The target was a bacterial MPN domain-containing protein, with this sequence: MDNLFFQDKNQIYKVNLHKEAYNQIIYYCDRANPYEIGSVLIGNYSLNQTTANILQITPPPKDSIQAKYNFHRGSSGLIKVLDTVWNQGQYYLGEWHYHPNMSSFPSSIDKKQMMILSQDKRLKCPEPILIIIGGHKGNWNINVRLFANNKEIILYNL

The site stretched from the target's Ile65–Ser75 loop across the helix bearing Ile109, Lys112 and Ile116 to a largely hydrophobic patch around Leu78, Ile79, Leu82 and Tyr92, a surface broad enough for several binder helices.

The starting design was a three-helix minibinder of 64 residues: MTENERKLFELEHEINVRAVYEGLDDDDSMTPEEDAEFDRLHDAVFDSDPEEKAIARHASRRSQ

Folding the sequences together gives this model.
Amino acid sequence: MDNLFFQDKNQIYKVNLHKEAYNQIIYYCDRANPYEIGSVLIGNYSLNQTTANILQITPPPKDSIQAKYNFHRGSSGLIKVLDTVWNQGQYYLGEWHYHPNMSSFPSSIDKKQMMILSQDKRLKCPEPILIIIGGHKGNWNINVRLFANNKEIILYNL
Amino acid sequence: MTENERKLFELEHEINVRAVYEGLDDDDSMTPEEDAEFDRLHDAVFDSDPEEKAIARHASRRSQ
């Protein structure tokens, strides 16, 4: 399979989800069913900074809490991974998680958490990306949102 | 897991389960009281977790 490309309706915000990162996400989703799972998106921006390249994900932290209808991402091991990739010019870009056997549409909780992240000036993450996988093995679906300028921005698969 | 983390998780879980079971629209799934409680618990959990604050510092900005 090839990389997955997404952009908003105005073609301002673009995401390039690398196939390696997507395959890792799907691997975790299949093994976690019927429970939610998630982790951190890592990558870089294009030279003109219009495209976020999602190059990899972190392993889901072992201190995470996984339920059928909610997920709390832990932090165990993340700092060491983020320090390592930072030295390679890669950064925290956002979050992903899995809605088992359901649609990939974000919940109100999902949207609120990302909006808080985008608006907190202490966190210096003004345009975080959310990837949600829905469905199950043999029938995956994906939703990509970006949160910027106090708005949720829908990104459409090309 | 701290007491505030447990409370936040339970609140989120209850809201999500209710939304799925009742078929609620995403915009309608939180009451004003739940929204306010989420804010308090989220702030308390974030303020008590230095590792989470450190993770956010590894973000890159598009501008500024």
């Amino acid at each position: 399979m090839d990389n997955l490309f997404f952009q908003d309706k105005n073609q301002i915000y673009k995401v390039n989800l690398h196939k390696e990162a997507y395959n890792q996400i799907i691997y975790y989703c299949d093994r976690a069913n019927p429970y939610e799972i998630g982790s951190v998106l890592i990558g870089n921006y294009s030279l003109n900074q219009t495209t976020a390249n999602i190059l990899q994900i972190t392993p889901p932290p072992k201190d995470s809490i996984q339920a059928k209808y909610n997920f709390h991402r832990g932090s165990s091991g993340l700092i060491k991974v983020l320090d390592t990739v930072w030295n390679q010019g890669q950064y925290y870009l956002g979050e992903w998680h899995y809605h088992p056997n359901m649609s990939s549409f974000p919940s109100s909780i999902d949207k609120k958490q990302m909006m808080i992240l985008s608006q907190d000036k202490r966190l210096k993450c003004p345009e975080p990306i959310l990837i949600i996988i829905g469905g199950h093995k043999g029938n995956w679906n994906i939703n990509v949102r970006l949160f910027a300028n106090n708005k949720e921005i829908i990104l459409y698969n090309l | 897991m701290t007491e505030n983390e447990r409370k936040l998780f339970e609140l989120e879980h209850e809201i999500n389960v209710r939304a799925v079971y009742e078929g609620l629209d995403d915009d309608d799934s939180m009451t004003p009281e739940e929204d306010a409680e989420f804010d308090r618990l989220h702030d308390a959990v974030f303020d008590s977790d230095p590792e989470e604050k450190a993770i956010a510092r590894h973000a890159s900005r598009r501008s500024q």

Its first helix lay along the target's loop, its second against the Ile109 helix, and its third over the hydrophobic patch. Nothing here was measured experimentally; structures and binding effects alike are computational predictions.

The first variant combined Asp39→His and Ile55→Leu. Binder Asp39 had formed a salt bridge with target Lys112, while Ile55, in helix 3, had rested against target Ser75, Leu78, Ile79, Leu82 and Tyr92. Computed binding went down. His39 lay against target Lys112 and Ile116 without the salt bridge, and Leu55 kept only Leu82 and Tyr92. Either the lost charge pair or the looser packing could have been responsible.

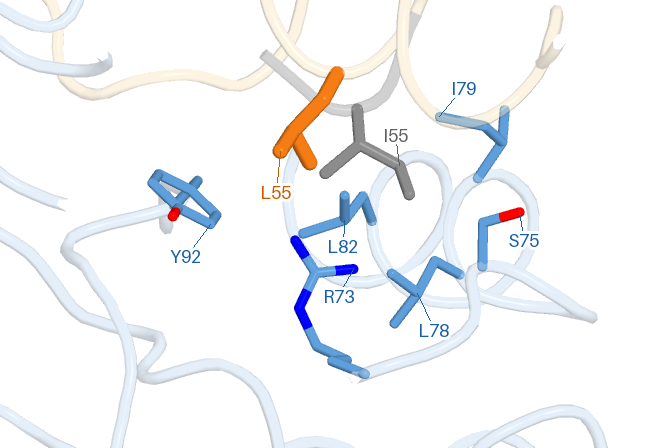
Ile55→Leu near target Leu78, Ile79, Leu82 and Tyr92, with the old side chain gray, the new one orange and target residues blue. Dashes in these pictures mark polar contacts in a single prediction; some don't hold up in repeat predictions, and the text doesn't count them.

Next came Glu52→Gln, at a helix 3 position that had been salt-bridged to target Arg73. The substitution was predicted to be neutral. The glutamine hydrogen-bonded to the backbone of the same arginine, perhaps trading one polar contact for another of similar worth. The starting design remained the current lead.

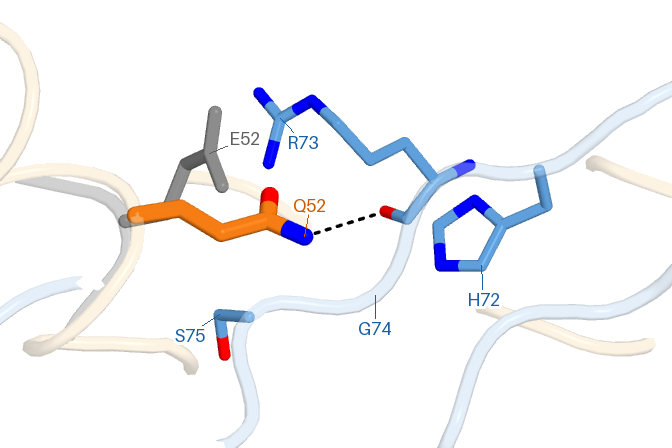
Glu52→Gln beside target His72, Arg73 and Ser75.

Phe38→Lys was paired with Asp49→Glu. The helix 2 phenylalanine had sat among target Ile109, Lys112, Gln113 and Ile116, whereas the loop aspartate only grazed target Ser75. Computed binding fell sharply, and the binder could not be placed reliably. Swapping an aromatic ring for a positive charge beside target Lys112 seemed the likelier cause, although the substitutions were not separated.

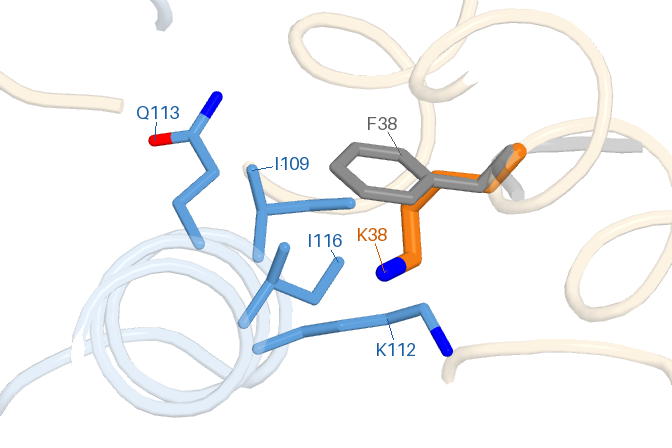
Phe38→Lys, overlaid on the earlier pose, among target Ile109, Lys112, Gln113 and Ile116.

Asp35→Ile and Asp39→Asn changed the helix 2 aspartates that had each paired with target Lys112. Together they were predicted to be strongly deleterious. No dependable bound arrangement emerged, but neither replacement carries a charge, which suggested that the acidic cradle around that lysine mattered.

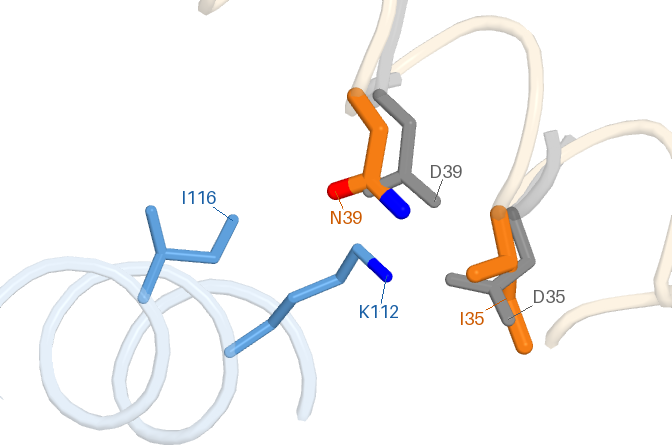
Asp35→Ile and Asp39→Asn, overlaid on the earlier pose, near target Lys112 and Ile116.

In helix 1, Glu12→Gln came with Ile15→Thr. Both original residues had touched target Ile109, and the glutamate had also hydrogen-bonded to target Asn70 and Gln113. Computed binding dropped steeply, leaving the binder's position uncertain. Weaker hydrogen bonds from an uncharged amide, poorer hydrophobic cover and threonine's modest helix propensity may all have contributed.

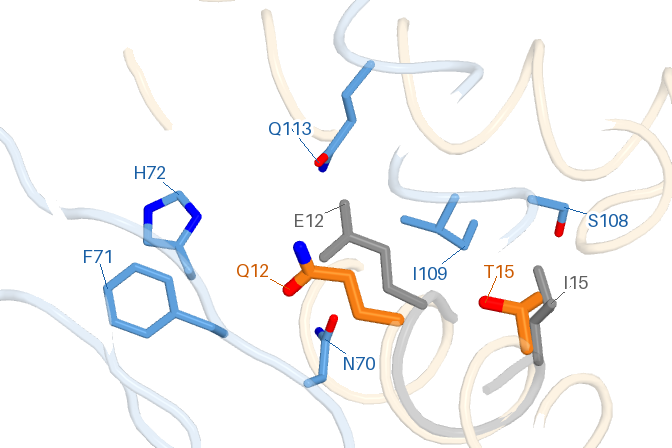
Glu12→Gln and Ile15→Thr, overlaid on the earlier pose, near target Asn70, Ile109 and Gln113.

Asn16→Asp stood alone. This helix 1 asparagine had leaned on target Tyr69 and hydrogen-bonded to its backbone and to target Asn70. The change was predicted to be deleterious. Asp16 made only glancing contacts, and binder Glu12 lost its own bond to Asn70. Aspartate has nearly the same shape but cannot donate a hydrogen bond, so the amide was probably what this loop needed.

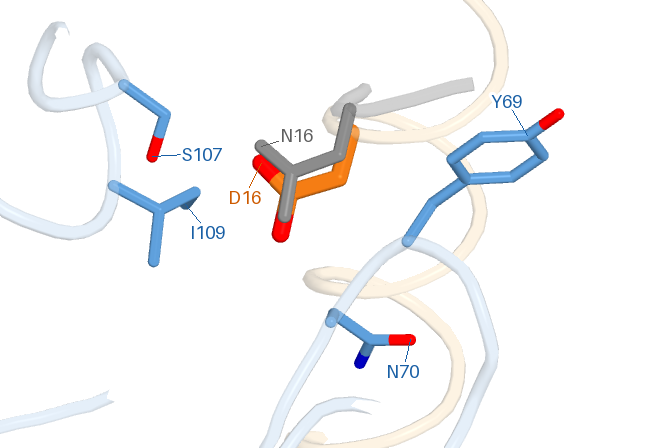
Asn16→Asp among target Tyr69, Asn70, Ser107 and Ile109.

Ile15→Leu reshaped the neighboring binder side chain, which had rested on target Ile109. Computed binding declined. Leucine still touched Ile109, and binder Glu12 and Asn16 gained hydrogen bonds to target His72 and Ser107, respectively, while binder Met30 left target Ser108. These contacts did not readily explain the decline.

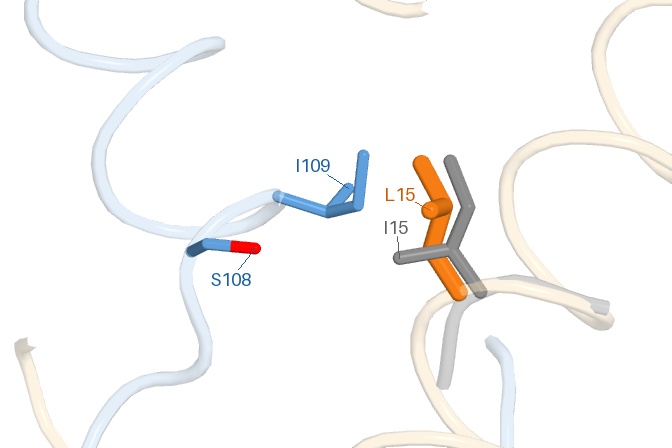
Ile15→Leu beside target Ser108 and Ile109.

Phe9→Trp and His58→Phe altered helices 1 and 3 together. Binder Phe9 had lain against target Ile65, Ala67, Asn70, Phe71 and His72. Binder His58 had touched target Leu82, Asp83 and Trp86, hydrogen-bonding to Asp83 and, backbone to backbone, to Tyr92. The pair was predicted to be beneficial and became the current lead.

Trp9 covered the same loop residues, though without the earlier backbone hydrogen bond to Asn70. Phe58 gave up the bond to Asp83, kept the one to Tyr92 and also reached target Ile79. A broader ring on the loop and a less polar one on the hydrophobic patch were both plausible gains, and neither could be credited alone.

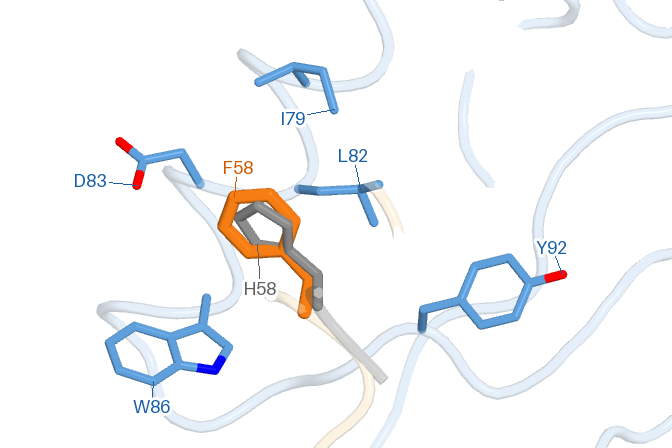
His58→Phe among target Ile79, Leu82, Asp83, Trp86 and Tyr92.

On that background, Asn16→Phe was combined with Ser60→Asn. The asparagine had hydrogen-bonded to target Tyr69 and Asn70, while the serine, in the binder's tail, only brushed target Tyr91. Computed binding went far down, with no trustworthy placement of the binder. A bulky ring unable to reproduce the amide's bonds was the more obvious suspect.

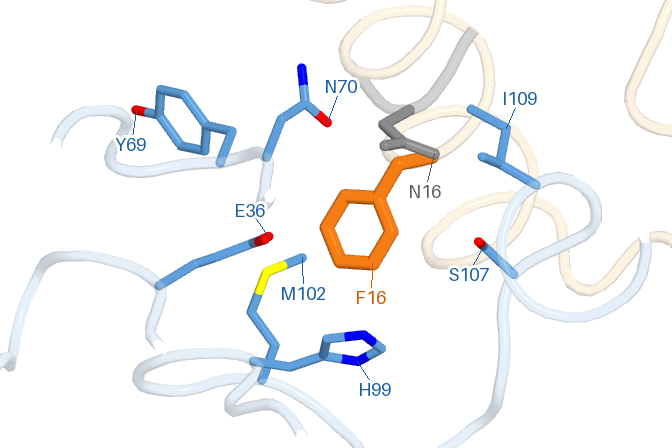
Asn16→Phe near target Tyr69, Asn70, Ser107 and Ile109.

Another variant carried Asp27→Ser and Phe46→Trp. The loop aspartate had skimmed target Ser108 and Lys111, and the helix 2 phenylalanine had touched target Leu123. Computed binding was essentially unchanged, and neither substitution was kept. Ser27 made a backbone hydrogen bond to Ser108, while Trp46 contacted target His72 instead of Leu123, so gains and losses may have cancelled.

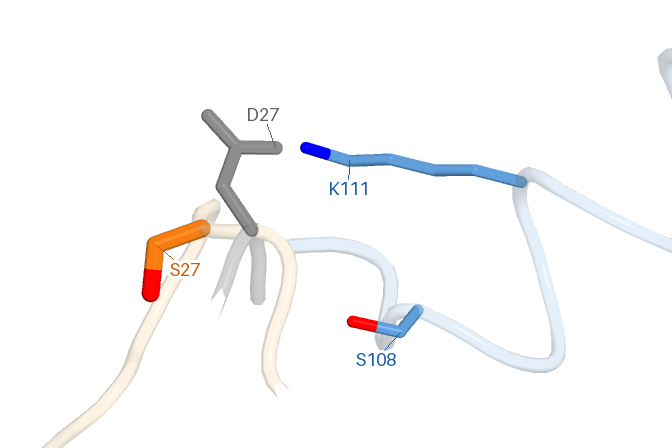
Asp27→Ser beside target Ser108 and Lys111.

Glu51→Val and Ala59→Ser replaced a helix 3 residue hydrogen-bonded to target Ser75 and a tail residue resting on target Cys125. This combination was predicted to be deleterious. Val51 lay against target Ser75 and Leu78 without the hydrogen bond, and Ser59 had no firm partner. Salt bridges from binder Asp26 to target Lys111 and from binder Glu52 to target Arg73 also disappeared, suggesting a wider loosening.

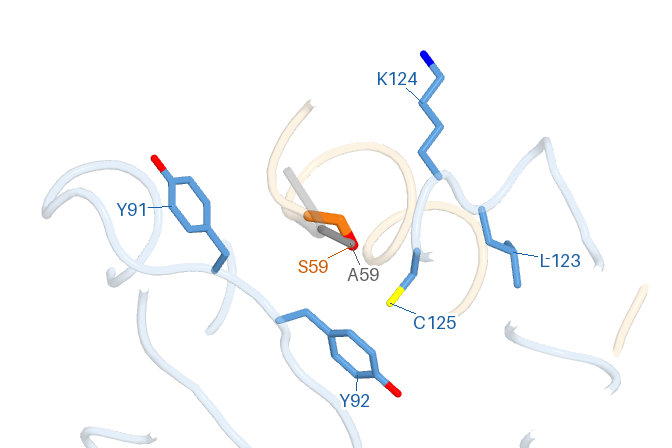
Ala59→Ser near target Tyr92, Leu123 and Cys125.

Glu51→Tyr then changed only the binder's hydrogen-bond partner for target Ser75. The result was a large fall in computed binding. Tyrosine reached target Val40, Arg73 and Leu78 and hydrogen-bonded to Glu95, but binder Trp9, Glu52 and Ile55 lost their respective interactions with target Phe71, Arg73 and Leu82. Accommodating the ring probably disturbed more useful contacts than it created.

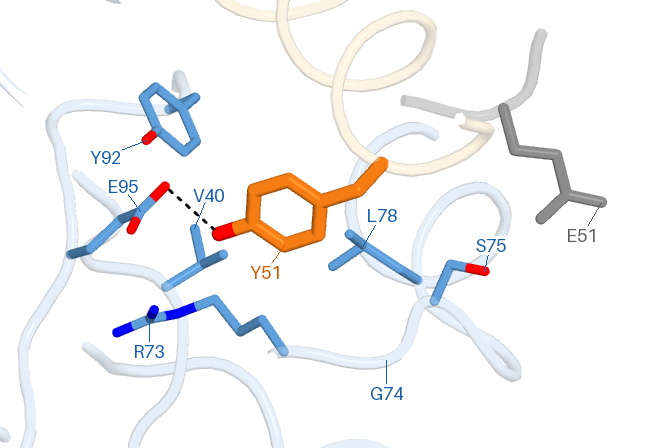
Glu51→Tyr, with the old binder overlaid on the new pose, near target Val40, Arg73, Leu78 and Glu95.

Val17→Trp accompanied Ile55→Glu. In the current lead, the helix 1 valine touched target Tyr69 and the isoleucine touched target Leu82 and Tyr92. The variant was predicted to be severely deleterious and yielded no convincing complex. A carboxylate on the hydrophobic patch would be costly to desolvate, and the tryptophan may also have crowded Tyr69.

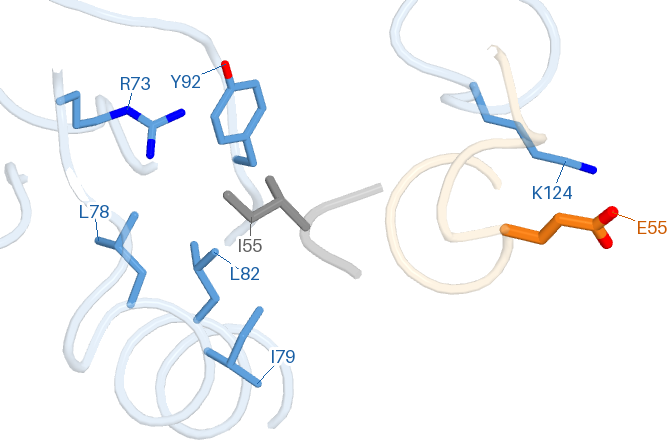
Ile55→Glu, overlaid on the earlier pose, among target Leu78, Ile79, Leu82 and Tyr92.

Glu12→Tyr and Glu51→Ala replaced glutamates that had hydrogen-bonded to the target, the former to Asn70 and Gln113 and the latter to Ser75. Computed binding plunged, and the docking was too uncertain to interpret. As with glutamine earlier, losing the carboxylate at binder position 12 was a plausible cause, but both times a second substitution clouded the reading.

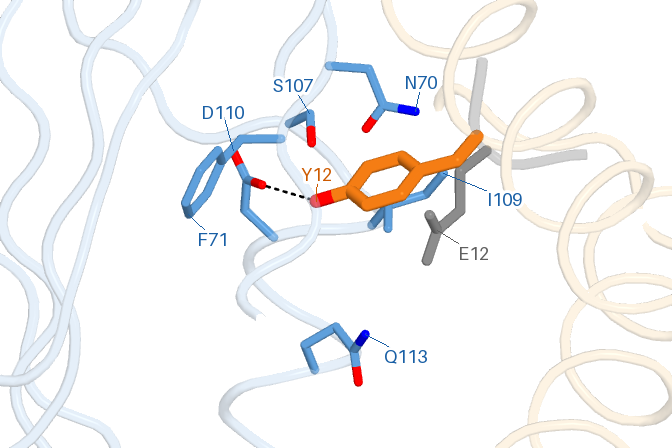
Glu12→Tyr near target Asn70, Ile109 and Gln113.

Val20→Ala was tried with Asp47→Glu. The helix 1 valine had contacted target Tyr69 and Met102, and the helix 2 aspartate had paired with target Arg122. Computed binding decreased. Alanine kept the same neighbors with less surface to offer, Glu47 found no stable partner, and binder Phe38 lost touch with target Gln113. Thinner packing, the missing salt bridge or both could have accounted for it.

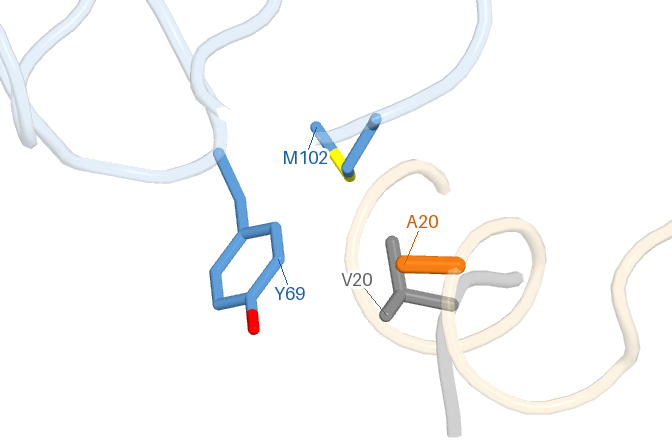
Val20→Ala beside target Tyr69 and Met102.

In the binder's tail, Ser63→Ala changed a residue that had scarcely reached target Lys124. It was predicted to be neutral and was not retained. The alanine merely brushed target Gln49, as might be expected of a peripheral position bearing little load.

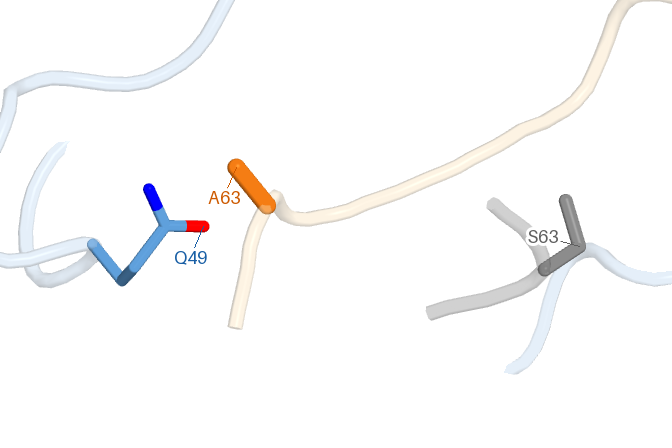
Ser63→Ala, with the old binder overlaid on the new pose, near target Gln49.

Trp9→Phe restored the original ring against the target's Ile65–His72 loop, while Phe38→Tyr added a hydroxyl to the ring seated among target Ile109, Lys112, Gln113 and Ile116. Computed binding went down markedly. Phe9 regained its backbone bond to target Asn70 but lacked contact with Ala67 and Phe71, and Tyr38 hydrogen-bonded to Gln113. Because the starting design had tolerated Phe9, a poorly accommodated hydroxyl seemed a reasonable suspect, though reduced loop coverage may have shared the blame.

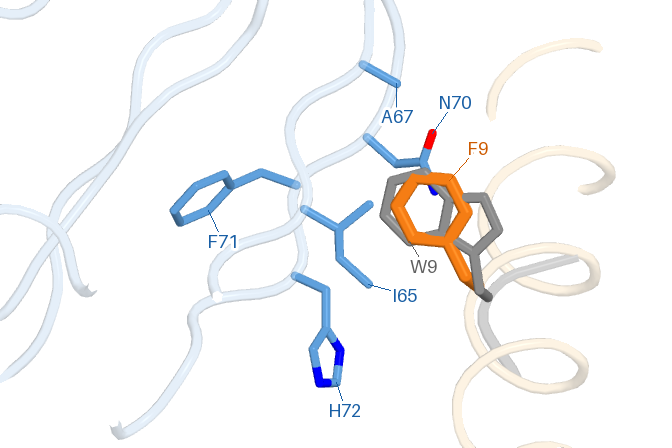
Trp9→Phe against target Ile65, Ala67, Asn70, Phe71 and His72.

Ala19→Glu lengthened a helix 1 side chain that had made no consistent contact with the target. Computed binding went up, and this variant became the current lead. Glu19 hydrogen-bonded to both the backbone and the side chain of target Ser108, while binder Leu8 and Glu12 gained contacts with target His72. Ser108 sits at the start of a helix, where exposed backbone amides suit a carboxylate, which probably explained the gain.

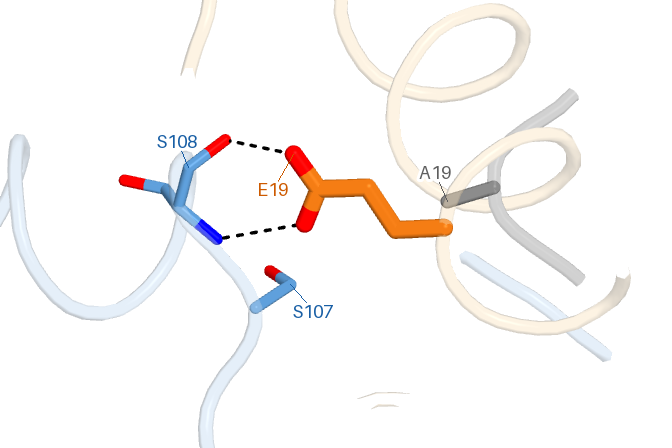
Ala19→Glu beside target Ser107 and Ser108.

Asn16→Leu was combined with Ile55→Trp. By then the asparagine hydrogen-bonded to target Tyr69, Asn70 and Ser107, and the isoleucine nestled among target Leu78, Ile79, Leu82 and Tyr92. The pair was predicted to be highly deleterious. Leu16 stayed in contact but made none of those bonds, and Trp55 reached target Leu117 while losing Ile79 and Leu82. New salt bridges, from binder Asp47 to target Arg122 and binder Lys53 to target Asp120, apparently could not offset the lost amide and altered fit.

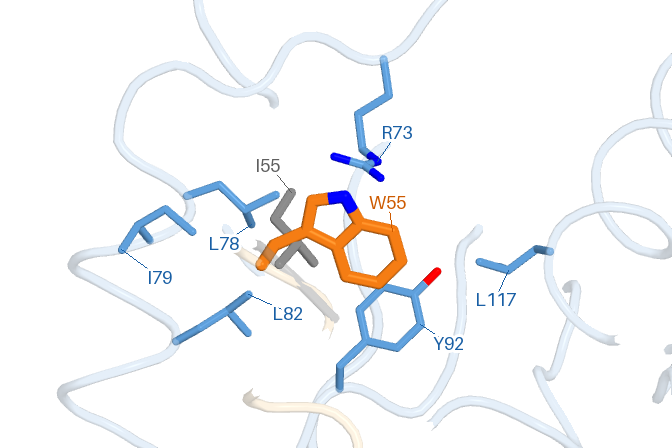
Ile55→Trp among target Leu78, Ile79, Leu82, Tyr92 and Leu117.

The best design overall carried Phe9→Trp, Ala19→Glu and His58→Phe. Its interface was modelled with confidence, and its computed binding was far better than at the start.

Its sequence was: MTENERKLWELEHEINVREVYEGLDDDDSMTPEEDAEFDRLHDAVFDSDPEEKAIARFASRRSQ

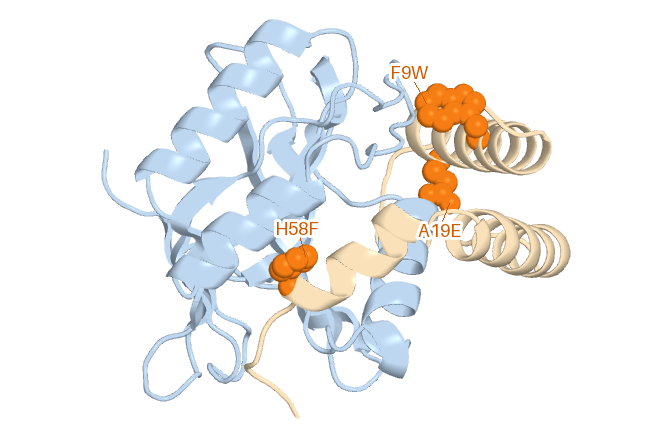
The final complex, with the target pale blue, the binder pale orange and the side chains that differ from the start as orange spheres.

For this target, the predictions favored a binder with hydrophobic anchors on each helix and a well-matched polar network along the first. The preferred anchors were Trp9 on the target's Ile65–His72 loop, Phe38 between target Ile109 and Ile116, and Ile55 with Phe58 on the patch around target Leu82. Trp9 and Phe58 were supported as a pair, and the evidence at positions 38 and 55 also came from double substitutions.

The clearest single-residue preferences in the binder were an amide at position 16 for target Tyr69 and Asn70, glutamate at 19 for target Ser108, and isoleucine over leucine at 15. Less directly, the predictions favored keeping binder Glu12, Val20 and Glu51, along with Asp35 and Asp39 around target Lys112. Binder positions 27, 46, 52 and 63 tolerated the changes tried. The predictions argued against tyrosine at 51 and, from paired changes, against charged or larger residues at 38 and 55, hydrophobic residues at 16, and stripping target Lys112 of its acidic partners.